Reshaping a helical minibinder against a Ralstonia winged-helix protein

The target was a winged helix-turn-helix domain-containing protein from Ralstonia, possibly represented here by just one domain. Its site comprised two helical stretches, the loop between them and a nearby strand residue. The structures were models, and every shift in binding came from computation, not experiment.

Target sequence: MKTYNADGLRAYHKARREAAVKAMLDLLEASGEAGVTQAEISSITGASKRTVHRRLDELRDLGKVHIWTWRRVFKALVPVYRVGDGPDADRSVRKVADAEKEDAEAAARAEMRRRHEAWESKWRPHRDAAAAWITV

The starting binder, 70 residues long: QPESVADRIIRRMERHFPNLRSPEDLAELASAEARIRRVEAGAKSPDEARRNMLRIYLALYRLMAERAAQ

Co-folded model of the target and the binder:
């Protein structure tokens, strides 16, 4: 009987799972310092999102991958994974950093607007005078 | 002929980007496929070749995602 006893079937499924995990780890290593998201792993390896999530949790528990950072995708923060045993990045710290960056950008835009408004108030009297000068 | 590792990766890439229309995007896909073929042709280690091919795919995936967000 070729390969259809319980031990043979179990060995086959184990080998398939190990190959799928290796493909995932190869992608994580290929991503280098940039890391890779769950969605990228799912799309590139062809595994479902649920399967990728489960395998990433298992690999995190084993210390083989960790959440290096959180990336904003539209309105959500998604974890970015790297190979290696390290502390998982805190999602709440990323939310605070994003808010501080947005506040700094808003402050910069407001300062630019204030400078432009001050420049315009100086310019309007001279521009009107220059227009009268040209018509003469 | 049996499907090579490069063939499987390229097939998955093409399925992932079924709606590319611009000549620039199609050229990027073709360039990535050519680079994957060169990695396979020059391979000395199957594991290293697979990682290098996946690196090319990931770079294309991110480029297309970035262009879609513009």
């Amino acid at each position: 009987m070729k390969t259809y006893n319980a031990d043979g079937l179990r060995a086959y499924h184990k080998a398939r799972r190990e190959a799928a995990v290796k493909a995932m780890l190869d992608l994580l290593e290929a991503s280098g310092e940039a890391g890779v998201t769950q969605a990228e792993i799912s799309s590139i390896t062809g595994a479902s999102k649920r399967t990728v999530h489960r395998r990433l949790d298992e690999l995190r528990d084993l210390g083989k991958v960790h959440i290096w950072t959180w990336r904003r995708v539209f309105k959500a923060l998604v974890p970015v994974y790297r190979v290696g045993d390290g502390p998982d990045a805190d999602r709440s710290v990323r939310k605070v950093a994003d808010a501080e960056k947005e506040d700094a950008e808003a402050a910069a835009r407001a300062e630019m607007r204030r400078r432009h408004e001050a420049w315009e108030s100086k310019w309007r009297p001279h521009r009107d005078a220059a227009a009268a000068w040209i018509t003469v | 002929q049996p499907e090579s590792v490069a063939d499987r990766i390229i097939r998955r890439m093409e399925r992932h980007f079924p709606n590319l229309r611009s000549p620039e995007d199609l050229a990027e896909l073709a360039s990535a496929e050519a680079r994957i073929r060169r990695v396979e042709a020059g391979a000395k280690s199957p594991d290293e070749a697979r990682r290098n091919m996946l690196r090319i795919y990931l770079a294309l995936y991110r480029l297309m995602a970035e262009r879609a967000a513009q």

On the target, L27 and I44 offered hydrophobic surface, flanked by K22 and D26 on one side and E40 and R71 on the other. The binder presented mainly its third helix, with L54, Y57, L58 and Y61 in the middle, D47, R50, R51 and R55 toward one end, and R62 at the other. Its first helix contributed R12 and H16. A script chose the changes, and each candidate was built on and compared with the incumbent, the best design so far. All changes were in the binder.

The first candidate, Y57→V + L58→M + Y61→D, gave a large predicted loss. All three original side chains had touched the target's I44, with L58 also reaching L27 and S31, and Y61 reaching S43. The variant could not be placed reliably. Removing two rings and introducing a carboxylate near the target's E40 plausibly spoiled the patch, though the effects were not separated.

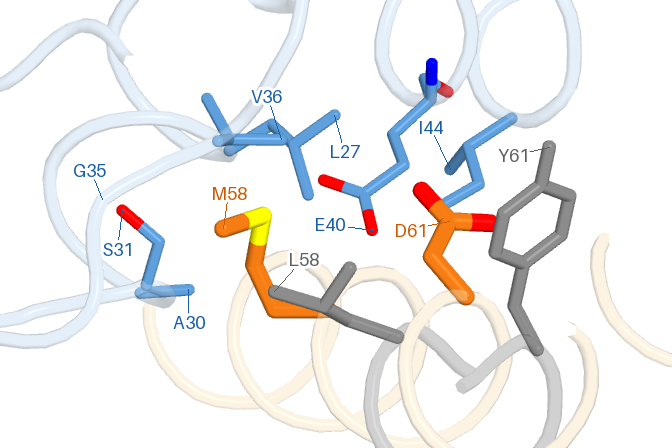
L58→M and Y61→D laid onto the earlier pose near L27, E40 and I44, with old side chains gray, new ones orange and target residues blue. Throughout, dashed lines are the polar contacts of just the one model drawn; some don't hold up in repeat predictions, and the text doesn't count them.

With R12→Q + F17→L + Y57→F, predicted affinity rose. R12 had hydrogen-bonded to the target backbone at I44, whereas Q12 bonded to it at S43. F57 kept the contact with I44, suggesting that the tyrosine hydroxyl was dispensable, and position 17 made no lasting target contact in either form. No single change could claim the gain, and all three passed into the new incumbent.

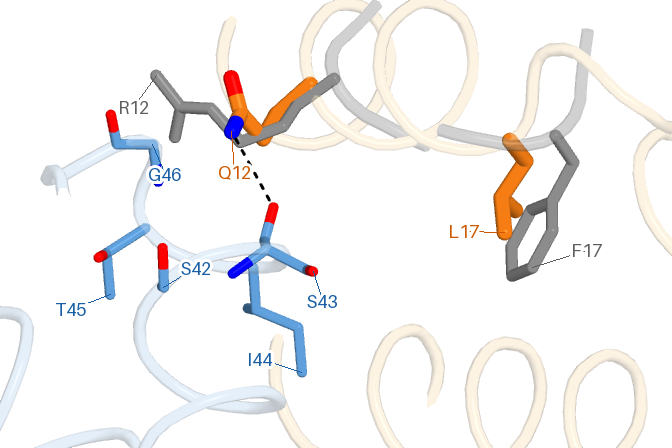
R12→Q and F17→L, with the target's S42 through G46.

L63→P was computed to be strongly unfavorable. L63 had no steady contact with the target, yet the variant lacked a dependable pose. Proline cannot donate a backbone hydrogen bond, so it probably distorted the third helix right beside the binder's R62.

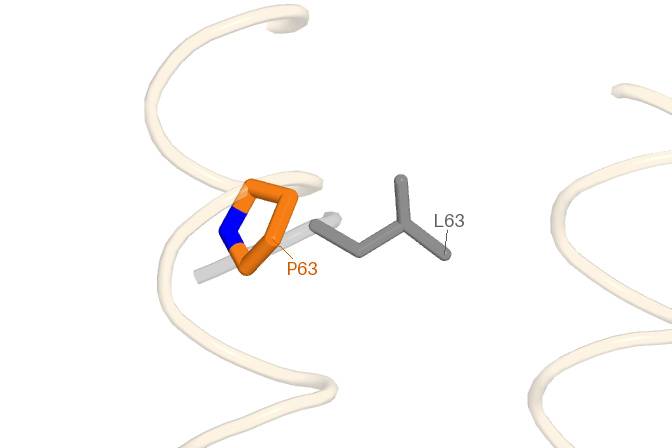
L63→P, with no target residue close enough to show.

R50→Q + L54→I + L58→I was far inferior by the score. R50 had formed a salt bridge with the target's D26, L54 had rested against D26 and L27, and L58 had met L27, S31, V36 and I44. No convincing complex emerged. Glutamine gave up the charge, while isoleucine, branched close to the backbone, may have fitted less well than leucine despite being equally large.

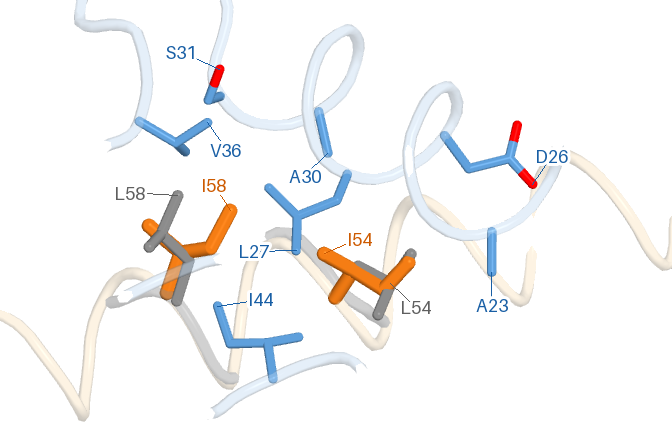
L54→I and L58→I near the target's D26, L27, V36 and I44.

Predicted affinity fell sharply with D47→W + R50→L + R51→H. D47 had paired with the target's K22 and both arginines with D26, while R51 also lay against E29. The replacements were all largely uncharged, and the binder's position became uncertain. Losing this cluster of salt bridges was the likely cause, although the share of each remained unknown.

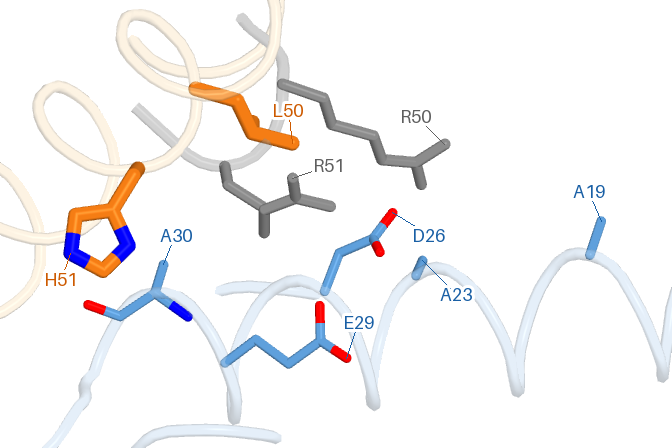
R50→L and R51→H beside the target's A23, D26, E29 and A30.

Q12→Y + R62→G brought a large predicted loss. Q12 had bonded to the backbone of the target's S43, and R62 had both bonded to the G35 backbone and paired with E40. No trustworthy pose was found. Glycine could supply neither of the arginine's interactions and tends to loosen a helix, but the bulky tyrosine may also have contributed.

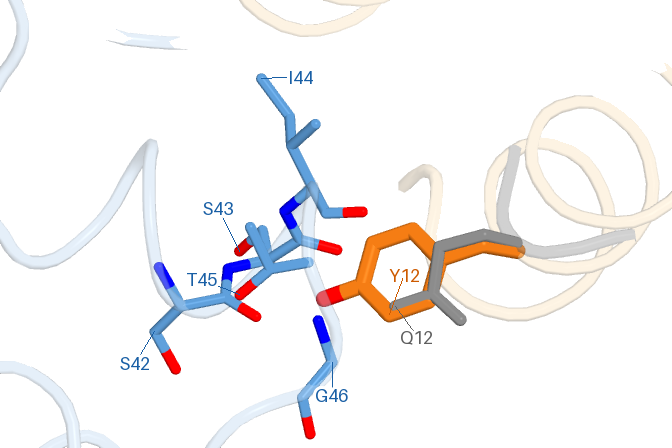
Q12→Y laid onto the earlier pose, beside the target's S42 through G46.

V5→A + Q12→R + H16→R was inferior by the score. The pose shifted, and R12 lay against the target's G46 in place of glutamine's hydrogen bond to S43. R16 still touched S43, position 5 stayed out of contact, and the binder's R51 lost its contact with E29. The result fitted a preference for glutamine at 12 without establishing one.

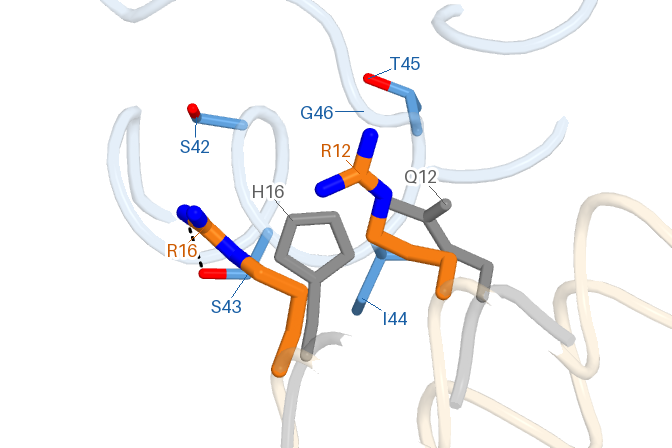
Q12→R and H16→R near the target's S43, I44 and G46.

L54→P + F57→A + Y61→V was computed to be highly unfavorable. L54 had covered the target's D26 and L27, F57 had met I44, and Y61 had lain against E40 and S43, hydrogen-bonding to the latter. The variant had no reliable placement, as might be expected from putting proline inside the contact helix while stripping away two aromatic rings.

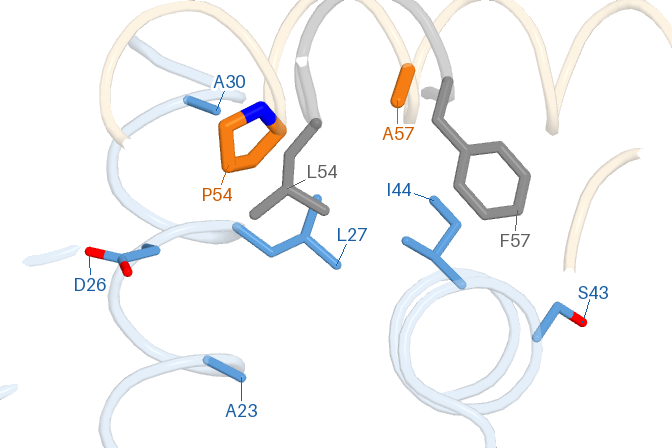
L54→P and F57→A laid onto the earlier pose, near the target's D26, L27 and I44.

For Q12→R + L54→I + L58→F, predicted affinity dropped steeply. The changes replaced the glutamine bonded to the target's S43 and both leucines touching L27, and left the docking unresolved. A ring at 58 may have been too bulky for the space among S31, V36 and I44, but either companion could have been responsible.

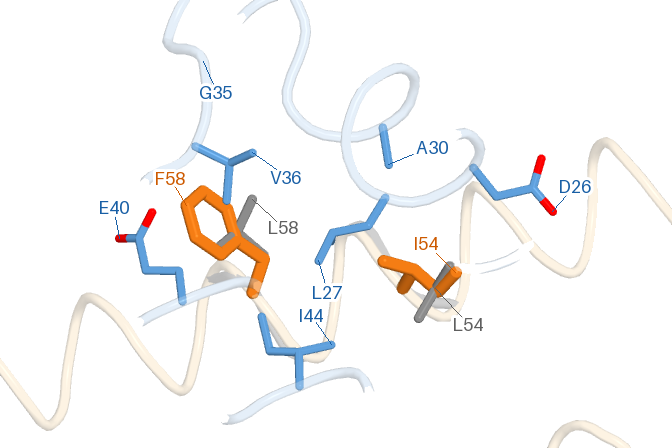
L54→I and L58→F laid onto the earlier pose, near the target's L27, V36, E40 and I44.

R55→Q + F57→H + Y61→F was far inferior by the score. R55 had rested on the target's A30 and bonded to its backbone, F57 had touched I44, and Y61 had bonded to S43. No pose could be trusted afterward. A shorter reach at 55, a more polar ring against I44 and a missing hydroxyl at 61 were all plausible costs.

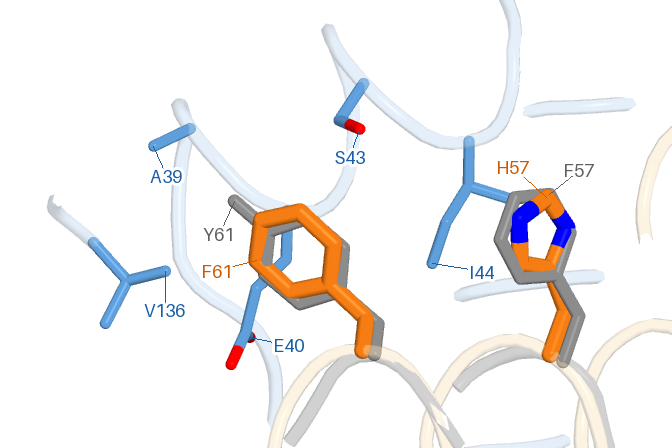
F57→H and Y61→F near the target's E40, S43 and I44.

L54→G produced a large predicted loss. Leucine had sat against the target's D26 and L27, and without it the binder found no definite position. This single change showed that position 54 mattered in its own right, presumably because glycine left a gap and made the helix more flexible.

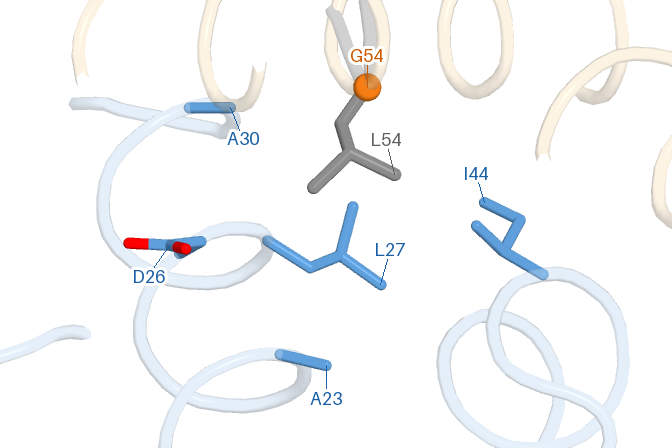
L54→G laid onto the earlier pose, facing the target's A23, D26, L27 and I44.

Q12→R + L54→G was computed to be very unfavorable. Both the residue bonded to the target's S43 and the leucine against D26 and L27 were replaced, and the complex was again ill defined. Since G54 alone had done as much, this said little about arginine beyond its failure to compensate.

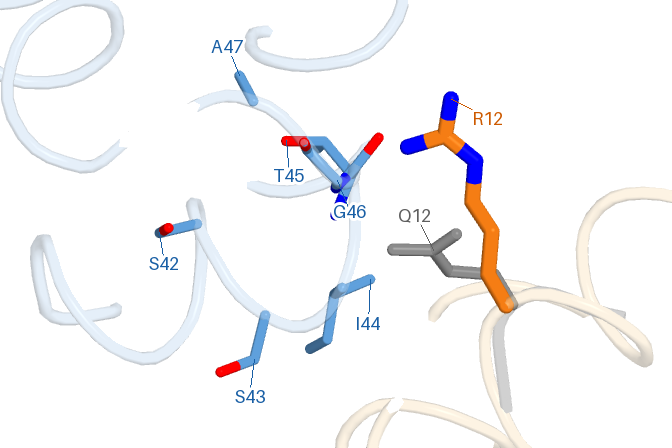
Q12→R laid onto the earlier pose, beside the target's S42 through A47.

L54→F gave a large predicted gain. Phenylalanine kept leucine's contacts with the target's D26 and L27 and also reached I44, spanning the two helical stretches. The larger ring apparently filled room that leucine had left unused. The pose shifted, with the binder's L58 leaving L27 and its D47 approaching the like-charged D26, but any cost was evidently outweighed. This candidate became the incumbent.

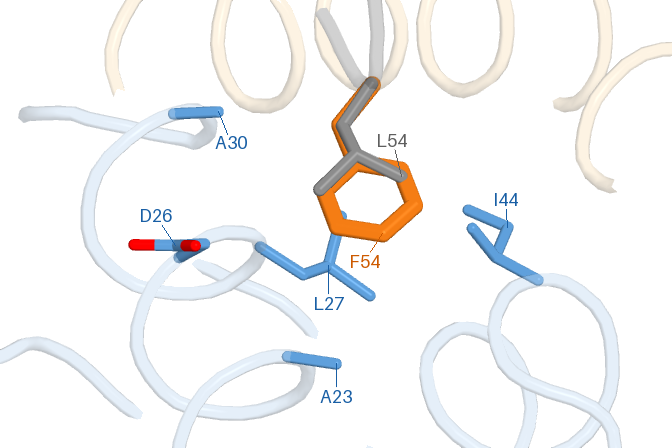
L54→F among the target's A23, D26, L27, A30 and I44.

With A65→K, predicted affinity fell. Neither side chain made a persistent target contact at this position in the third helix, so the contacts did not explain the result. Alanine was retained.

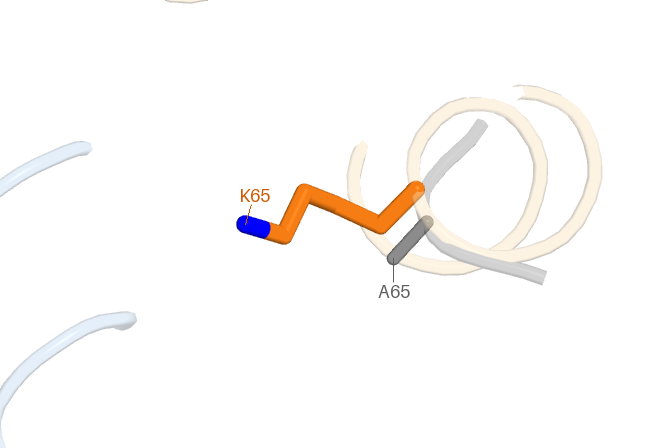
A65→K, with no target residue near enough to be drawn.

G42→E was roughly neutral by the score. This position in the binder's second helix stayed clear of the target with either residue. The pose moved and the binder's H16 lost its contact with S43, hinting that this contact was not critical. The incumbent stood.

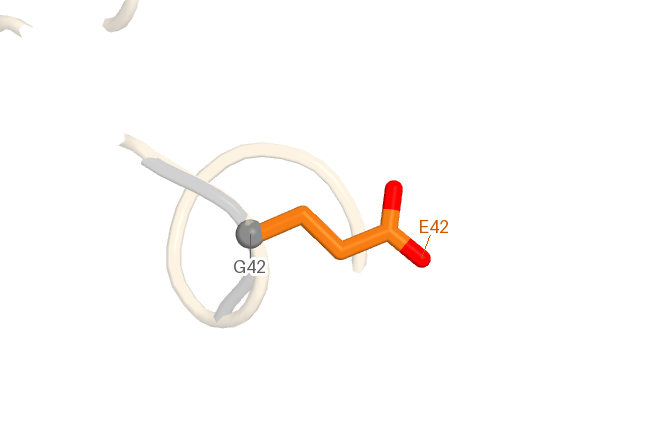
G42→E, with the old binder laid onto the new pose and no target residue in range.

Y61→F + R62→K led to a large predicted loss. Y61 had hydrogen-bonded to the target's S43, while R62 had engaged E40 and the G35 backbone despite lying near the positive R71. Although the substitutions preserved a ring and a charge, no credible pose remained. Both reduced hydrogen-bonding capacity, which may have mattered here.

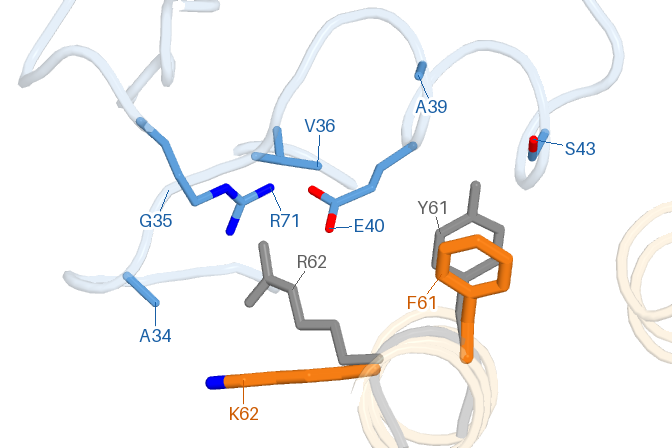
Y61→F and R62→K laid onto the earlier pose, near the target's G35, E40, S43 and R71.

V5→P + P18→R was superior by the score. Neither position, in the binder's first helix and a loop respectively, steadily touched the target before or after. Proline is often tolerated near the start of a helix, and an effect on the binder's own fold was conceivable, but the contacts offered no explanation. Both changes were carried forward.

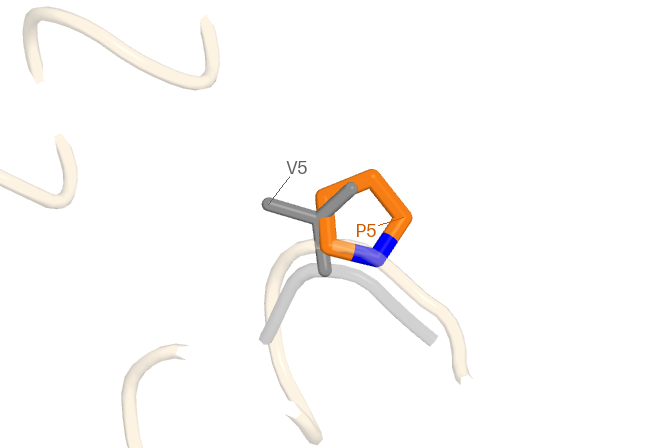
V5→P, with no target residue close enough to appear.

R62→K was computed to be strongly unfavorable. Arginine's bond to the target's G35 backbone and its salt bridge with E40 gave way to a complex with no secure pose. Positive charge was therefore insufficient, probably because lysine's single amino group could not serve both partners as the broad guanidinium did. This change could also account for the earlier loss with Y61→F + R62→K, leaving the value of the tyrosine hydroxyl unsettled.

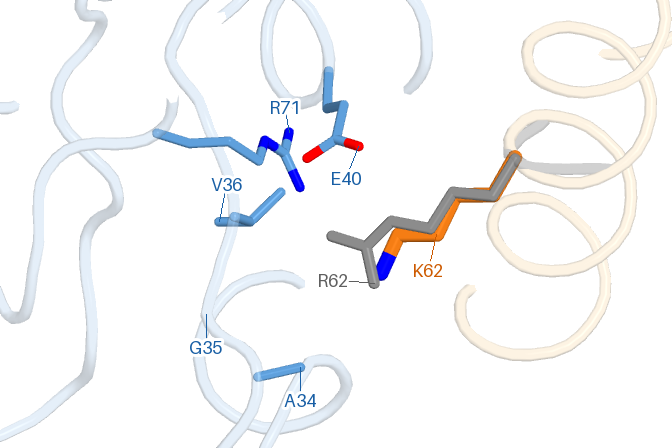
R62→K laid onto the earlier pose, beside the target's G35, V36, E40 and R71.

The best design overall carried V5→P + R12→Q + F17→L + P18→R + L54→F + Y57→F. It was far superior to the start by the score, and its interface was modelled with confidence.

Final sequence: QPESPADRIIRQMERHLRNLRSPEDLAELASAEARIRRVEAGAKSPDEARRNMFRIFLALYRLMAERAAQ

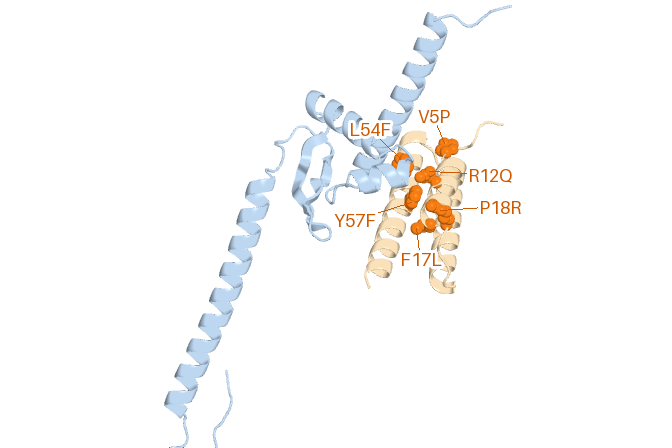
The final complex, with the target pale blue, the binder pale orange and side chains that differ from the start as orange spheres.

For this target, the predictions favored an intact helix carrying a hydrophobic center between charged ends. The clearest preferences were for phenylalanine at binder position 54, which finally touched the target's A23, D26, L27 and I44, and for arginine at 62, engaging E40 and the G35 backbone. Between them, the favored design placed an aromatic ring at 57 against I44, leucine at 58 against S31, E40 and I44, and tyrosine at 61 against E40 and S43.

Around that center, the models favored keeping the binder's D47 opposite K22, R50 and R51 opposite D26, R55 at the A30 backbone and Q12 at the S43 backbone. These choices, like those at 57, 58 and 61, rested on grouped changes and were less certain. The predictions argued against glycine at 54, lysine at 62 or 65, proline within the contact helix, and combinations that stripped away its rings or salt bridges.